The target was the Stage 0 sporulation protein A homolog from Clostridia.

Target sequence: MLKLAICEDDVIQCEQIQCLTQSSLRIPFEFDIFSSAKGFLKQISNKKCPYQIVLMDIELGSESMSGINLAKKINSSNPNTQIIFISQHLKYASSVYETNHVYFVYKQQMAEYLPKALSAACQKIYNLREQYFCFSYHSRDYRILRSDVLYMERKLRNTEIHTKSQIYYCCEKIQDLLEQLKPDFCICHKSFAVNINAIHTFSHAGIELSDGTHLPVSRNCYQSTKDSFAQLLLKN

Starting binder sequence: MGHPHFRVRFTPELARLYAELLAAVGRNDRRRAERTVREMLRVASKNAAELFVFFAFARAGGSPELFERLLRIVRR

Predicted starting complex, target first:
Amino acid sequence: MLKLAICEDDVIQCEQIQCLTQSSLRIPFEFDIFSSAKGFLKQISNKKCPYQIVLMDIELGSESMSGINLAKKINSSNPNTQIIFISQHLKYASSVYETNHVYFVYKQQMAEYLPKALSAACQKIYNLREQYFCFSYHSRDYRILRSDVLYMERKLRNTEIHTKSQIYYCCEKIQDLLEQLKPDFCICHKSFAVNINAIHTFSHAGIELSDGTHLPVSRNCYQSTKDSFAQLLLKN
Amino acid sequence: MGHPHFRVRFTPELARLYAELLAAVGRNDRRRAERTVREMLRVASKNAAELFVFFAFARAGGSPELFERLLRIVRR
């Protein structure tokens, strides 16, 4: 469920923002309305910010720069939260560059540009989520960086997920886990899948990873592993 | 302090109900507006229903008497 915050103290503006957001996303979403910076900060005090997108009036509560100051605080504590500024005043166009934000939307052009801003924010959220690999083990959910995963090995009823720092466990089969990890991972052996970015050497004798780990390559997987390795070079 | 915090789970059903409420408020159709608000209360919180009453009147206008009537239904 996509979670948004609307930081705006004018009910007419909030309705307009909600309406454009609904028509642009066309999926279920949850939103909270905050009419002040203090109210927003109180909601997220001592907690991780639950919002993936913040639609921020710069003059929140008719106070100059209040939205920019709030955005700076969000950037510091919750850097993955996507901020879209909405303003009646173009004079803030330079000031927003003091923040990490996705878009600045001039209120008089909101019908044209808010859909574009939401699309850009959703793309960034998708790209951030693509950085993570998610799995479950014994009713616990795990979220780790894809780039930290070196290889996976199927052992009996469990898949071992070997990372730079530790081994995680999952009951799912390698093929099912690969749906999240393509195209950067491939099956190199019936019991192994490897992160192609972690391969230091590749030959018929096997794979050596950058950390010195050796993995087998089956004859049946050799060509597909070689092709995946070549494809990675083309994307870079 | 005087700024209500609203939380809304926005769904296709709630979007349809808001469109119906907006139309009913714009026409001053009291029976339909009241029915629509009662349906909103079955699928959403009192806070969410109250917000959409505010939205409908901000967008469409409408009579102050209908506004007070719908708020009484939501706040009951």

Every structure here was predicted, and every verdict on binding was computed from those structures rather than measured.

## Step 1: L51D

In the binder's third helix, L51 rested against target residues F31 and I33. The mutation L51D made the design less likely to bind, by the model, and the starting sequence remained the current lead. The variant could not be placed reliably on the target. Aspartate probably suffered because burying a charge against hydrophobic side chains strips away its water without offering a polar partner.

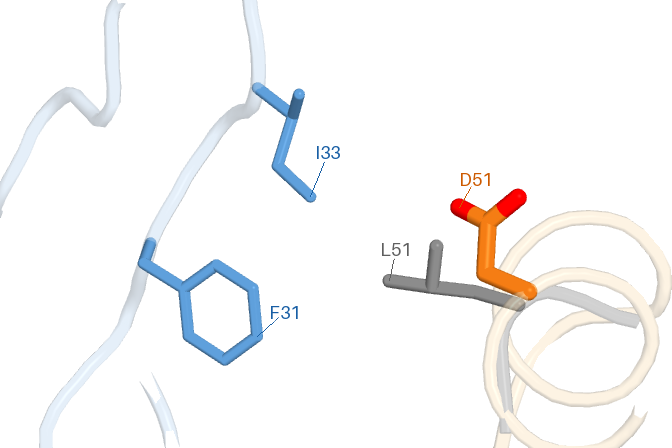
L51D laid onto the earlier design's pose, with the old side chain gray, the new one orange, and target F31 and I33 blue. Throughout, dashed lines are the polar contacts of just the one model drawn; the text follows the consensus of the predictions, so the two can differ.

## Step 2: P12V

P12V replaced a proline in the binder's first helix that only grazed target P28. The predicted chance of binding stayed about the same, and proline was kept. Valine made no consistent contact with the target, suggesting that this position contributed little to the interface.

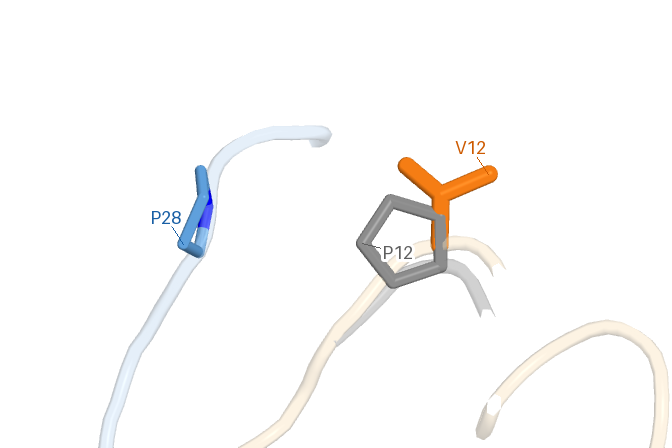
P12V, shown with target P28.

## Step 3: F6I

On the binder's strand, F6 formed a backbone hydrogen bond with target I33. With F6I, the model judged binding about as likely as before, so the current lead stood. Isoleucine preserved that bond, which does not directly involve the side chain. Elsewhere, binder R9 and L51 lost touch with target M1 and F31, respectively, and binder F10 lost its backbone bond to target F29, all at little apparent cost.

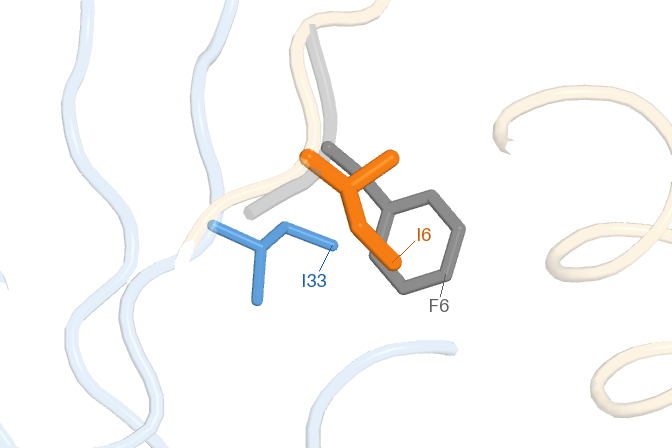
F6I, shown with target I33.

## Step 4: F6Y

F6Y added a hydroxyl to the ring of the same binder residue, the backbone partner of target I33. This design was more likely to bind, by the model, and became the current lead. Tyrosine made the same backbone bond as phenylalanine, so the contacts did not explain the gain.

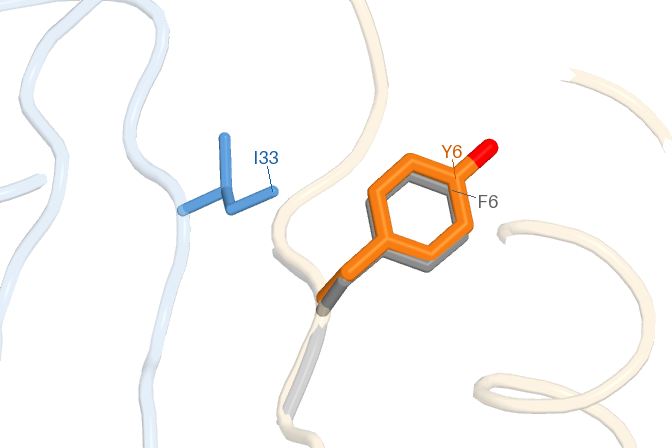
F6Y, shown with target I33.

## Step 5: R59F

R59, in the binder's third helix, lay against target E15 and formed a salt bridge with it. The mutation R59F left the design far less likely to bind in the prediction, and it was dropped. No dependable pose emerged. Phenylalanine cannot balance a glutamate's negative charge, so losing the salt bridge was a plausible cause.

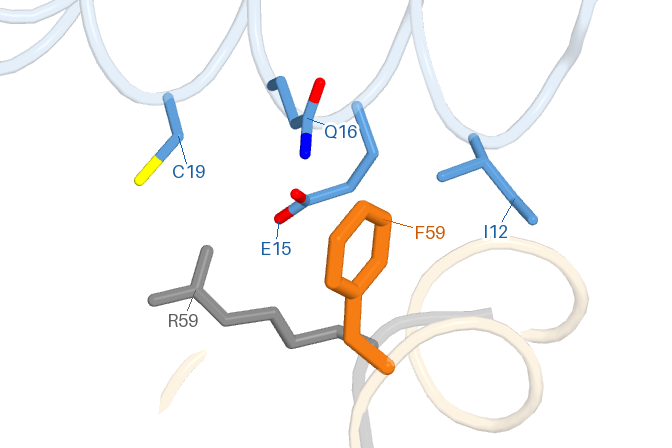
R59F, shown with target I12, E15, Q16 and C19.

## Step 6: M1F

M1F changed the binder's first residue, a loop methionine with no stable hold on the target. The model rated the variant more likely to bind, and it became the current lead, now carrying F6Y and M1F.

The new ring settled against target D9, D10, V11 and C14. Binder P4 also gained a backbone hydrogen bond with target S35, and binder F55 reached target I33, although binder F10 lost contact with target Q18. Phenylalanine probably anchored a loose chain end by covering the nonpolar surface of target V11 and C14.

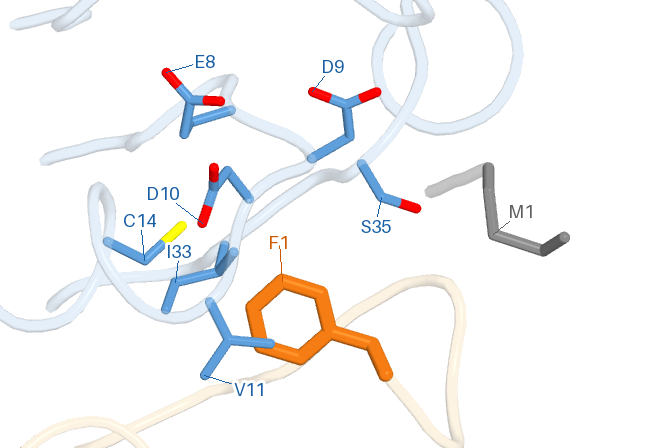
M1F, with the old binder laid onto the new pose, beside target E8, D9, D10, V11, C14, I33 and S35.

## Step 7: R9D

R9D reversed the charge of a binder strand residue that lightly brushed target M1, F29 and E30. Binding became far less likely, by the model, so arginine stayed. The variant had no trustworthy placement from which to read contacts. Aspartate may have repelled target E30, and its poor fit to strand geometry may also have disturbed the backbone pairing on either side.

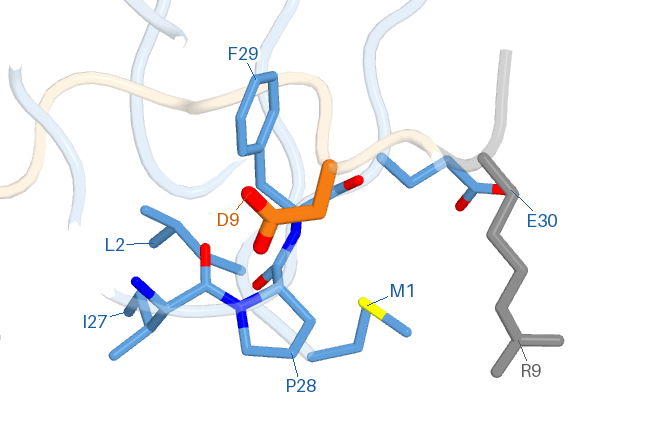
R9D laid onto the earlier design's pose, with target M1, L2, I27, P28, F29 and E30.

## Step 8: Y6L

Binder Y6 was hydrogen-bonded through its backbone to target I33, and Y6L exchanged its ring for a branched aliphatic side chain. The model found this design far less likely to bind, and tyrosine was retained.

The backbone bond survived. Binder F1 traded target D10 for I33, binder F55 lost target I33, and binder H5 gained target Q43. These shifts did not clearly explain so large a drop. Nor did the missing ring alone, since isoleucine had matched phenylalanine. Leucine's weaker preference for strands, compared with all three, may have contributed.

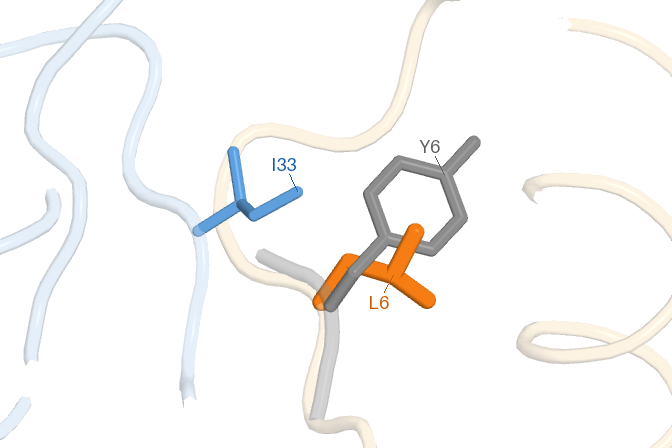
Y6L, shown with target I33.

## Step 9: F1K

F1K put a flexible, positively charged lysine at the binder's N-terminus, where phenylalanine lay against target D9, D10, V11 and C14. The result was far less likely to bind, by the model, and was set aside. Lysine only skimmed target D9 and S35, and binder P4 lost its backbone bond to target S35, though binder F10 regained target Q18. Despite the acidic target residues nearby, this patch seemed to reward nonpolar packing over an opposite charge.

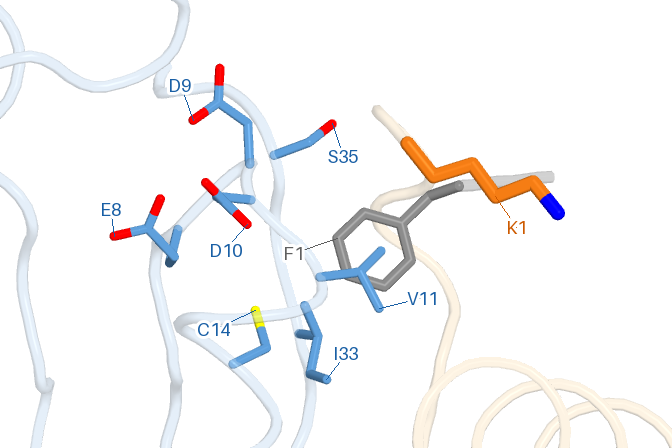
F1K, shown with target E8, D9, D10, V11, C14, I33 and S35.

## Step 10: F1H

F1H substituted a smaller, more polar ring for the binder phenylalanine covering target D9, D10, V11 and C14. Binding was predicted to be less likely, leaving the current lead unchanged. Histidine found no lasting contact. The backbone bond from binder P4 to target S35 disappeared, as did binder H5's packing and hydrogen bond with target D32. Aromatic character alone was apparently not enough to hold the chain end down.

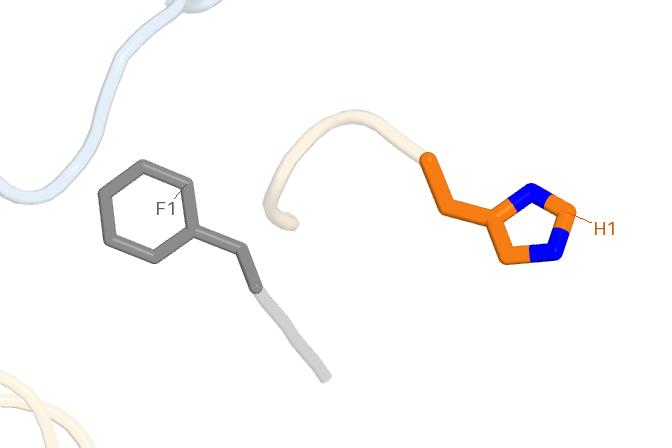
F1H, with the old binder laid onto the new pose and no target residue close enough to be drawn.

## Step 11: F1L

With F1L, the binder residue facing target D9, D10, V11 and C14 stayed hydrophobic but had no ring. By the model, the variant was less likely to bind, and phenylalanine remained. Leucine held on to target V11 alone, which binder A58 now touched as well. Taken together, the variants at this position suggested a need for both hydrophobicity and a broad, flat surface.

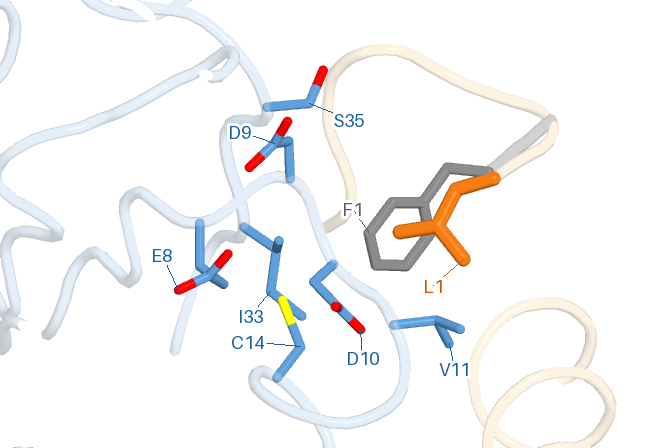
F1L, shown with target E8, D9, D10, V11, C14, I33 and S35.

## Step 12: V8H

In the middle of the binder's strand, V8 leaned on target F31 and shared a backbone hydrogen bond with it. V8H made binding far less likely in the model and was not carried forward. Histidine kept both interactions, but binder L51 lost contact with target F31, and binder F1 with target D10. The larger, more polar side chain may have crowded a hydrophobic junction where valine had fitted neatly.

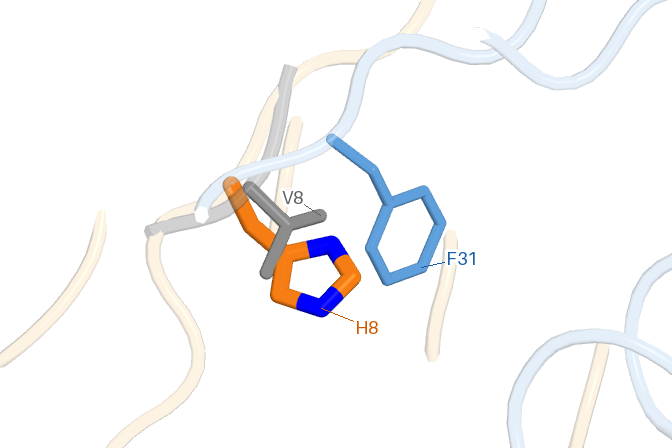
V8H, shown with target F31.

## Step 13: F10M

Further along the binder's strand, F10 touched target Q22 and F29 and made a backbone hydrogen bond with the latter. F10M gave a design that was more likely to bind, by the model, and it joined F6Y and M1F in the current lead.

Methionine preserved those interactions and also reached target F31. Binder R9, A15 and A58 gained packing against target E30, Q22 and V11, respectively. Meanwhile, binder F1 let go of target D9 and D10, and binder P4 lost its backbone bond to target S35. A flexible hydrophobic chain may have fitted between the target's helix and strand more easily than a rigid ring.

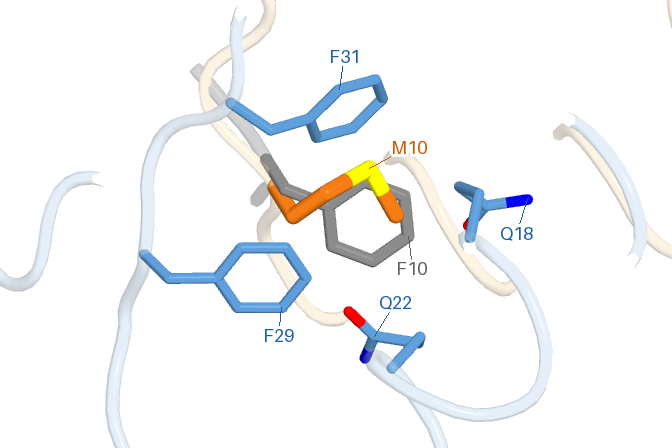
F10M, shown with target Q18, Q22, F29 and F31.

## Step 14: H5N

H5N altered a binder loop residue that sat against target F34. The model saw essentially no change in the likelihood of binding, and the current lead kept histidine. Asparagine gave up that packing and made only glancing contact with target Q43, so the contact with target F34 was probably dispensable.

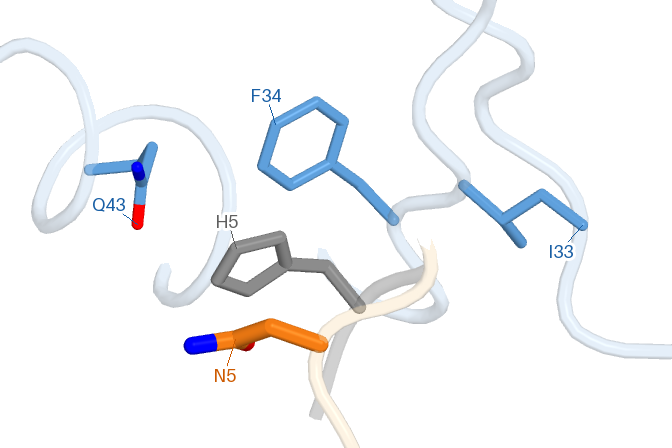
H5N, shown with target I33, F34 and Q43.

## Step 15: A58L

A58L enlarged a small residue in the binder's third helix that nestled against target V11. The variant was far less likely to bind, by the model, so alanine was kept. Leucine still touched target V11, but binder F55, a helical turn away, lost target Q18. The added bulk may have wedged the binder and target helices apart.

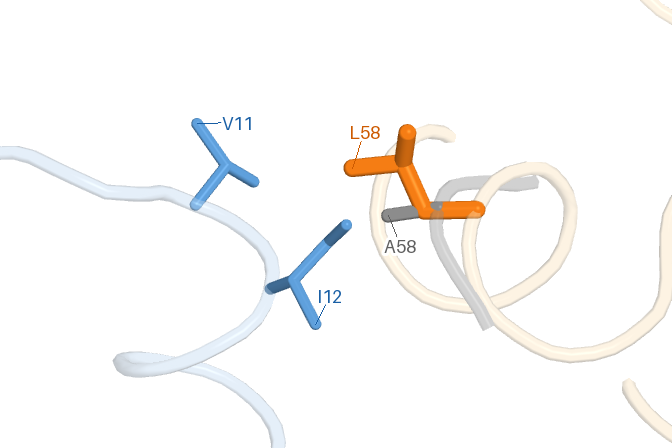
A58L, shown with target V11 and I12.

## The resulting design

The best design in the series carried M1F, F6Y and F10M. The model placed it on the target with confidence and judged it far more likely to bind than the start.

Final binder sequence: FGHPHYRVRMTPELARLYAELLAAVGRNDRRRAERTVREMLRVASKNAAELFVFFAFARAGGSPELFERLLRIVRR

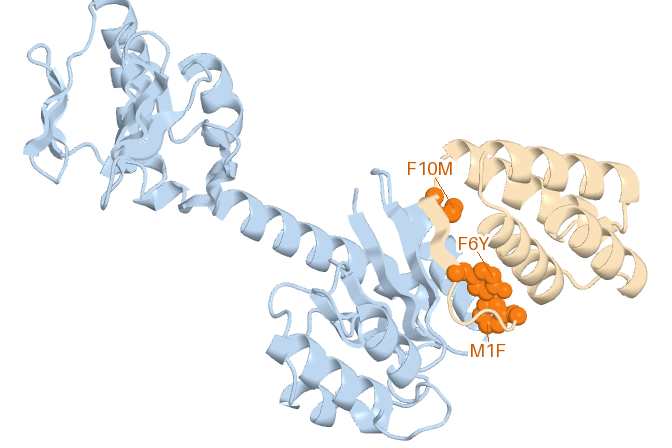
The whole final complex, with the target pale blue, the binder pale orange and the side chains that differ from the start as orange spheres.

## What this target wants from a binder

The predictions favored a binder strand whose positions 6, 8 and 10 paired through the backbone with target I33, F31 and F29. Among the residues tried, tyrosine did best at 6, compact valine at 8 and flexible methionine at 10. Between them, binder R7 and R9 met the acidic target residues D32 and E30, while hydrophobic binder L51 covered target F31 and I33.

Along the target's helix, the favored design laid the rings of binder F1 and F55 against target V11 and C14, with a small alanine at binder position 58. Target E15 received a salt bridge from binder R59 and a hydrogen bond from binder Y18. Binder R7, Y18 and F55 were never varied, so their importance rested on modelled contacts alone.

The predictions argued against aspartate at binder positions 9 and 51, leucine at 6, histidine at 8, added bulk at 58, phenylalanine in place of the charge at 59, and polar or ringless residues at 1. Binder positions 5 and 12 tolerated the mutations tried.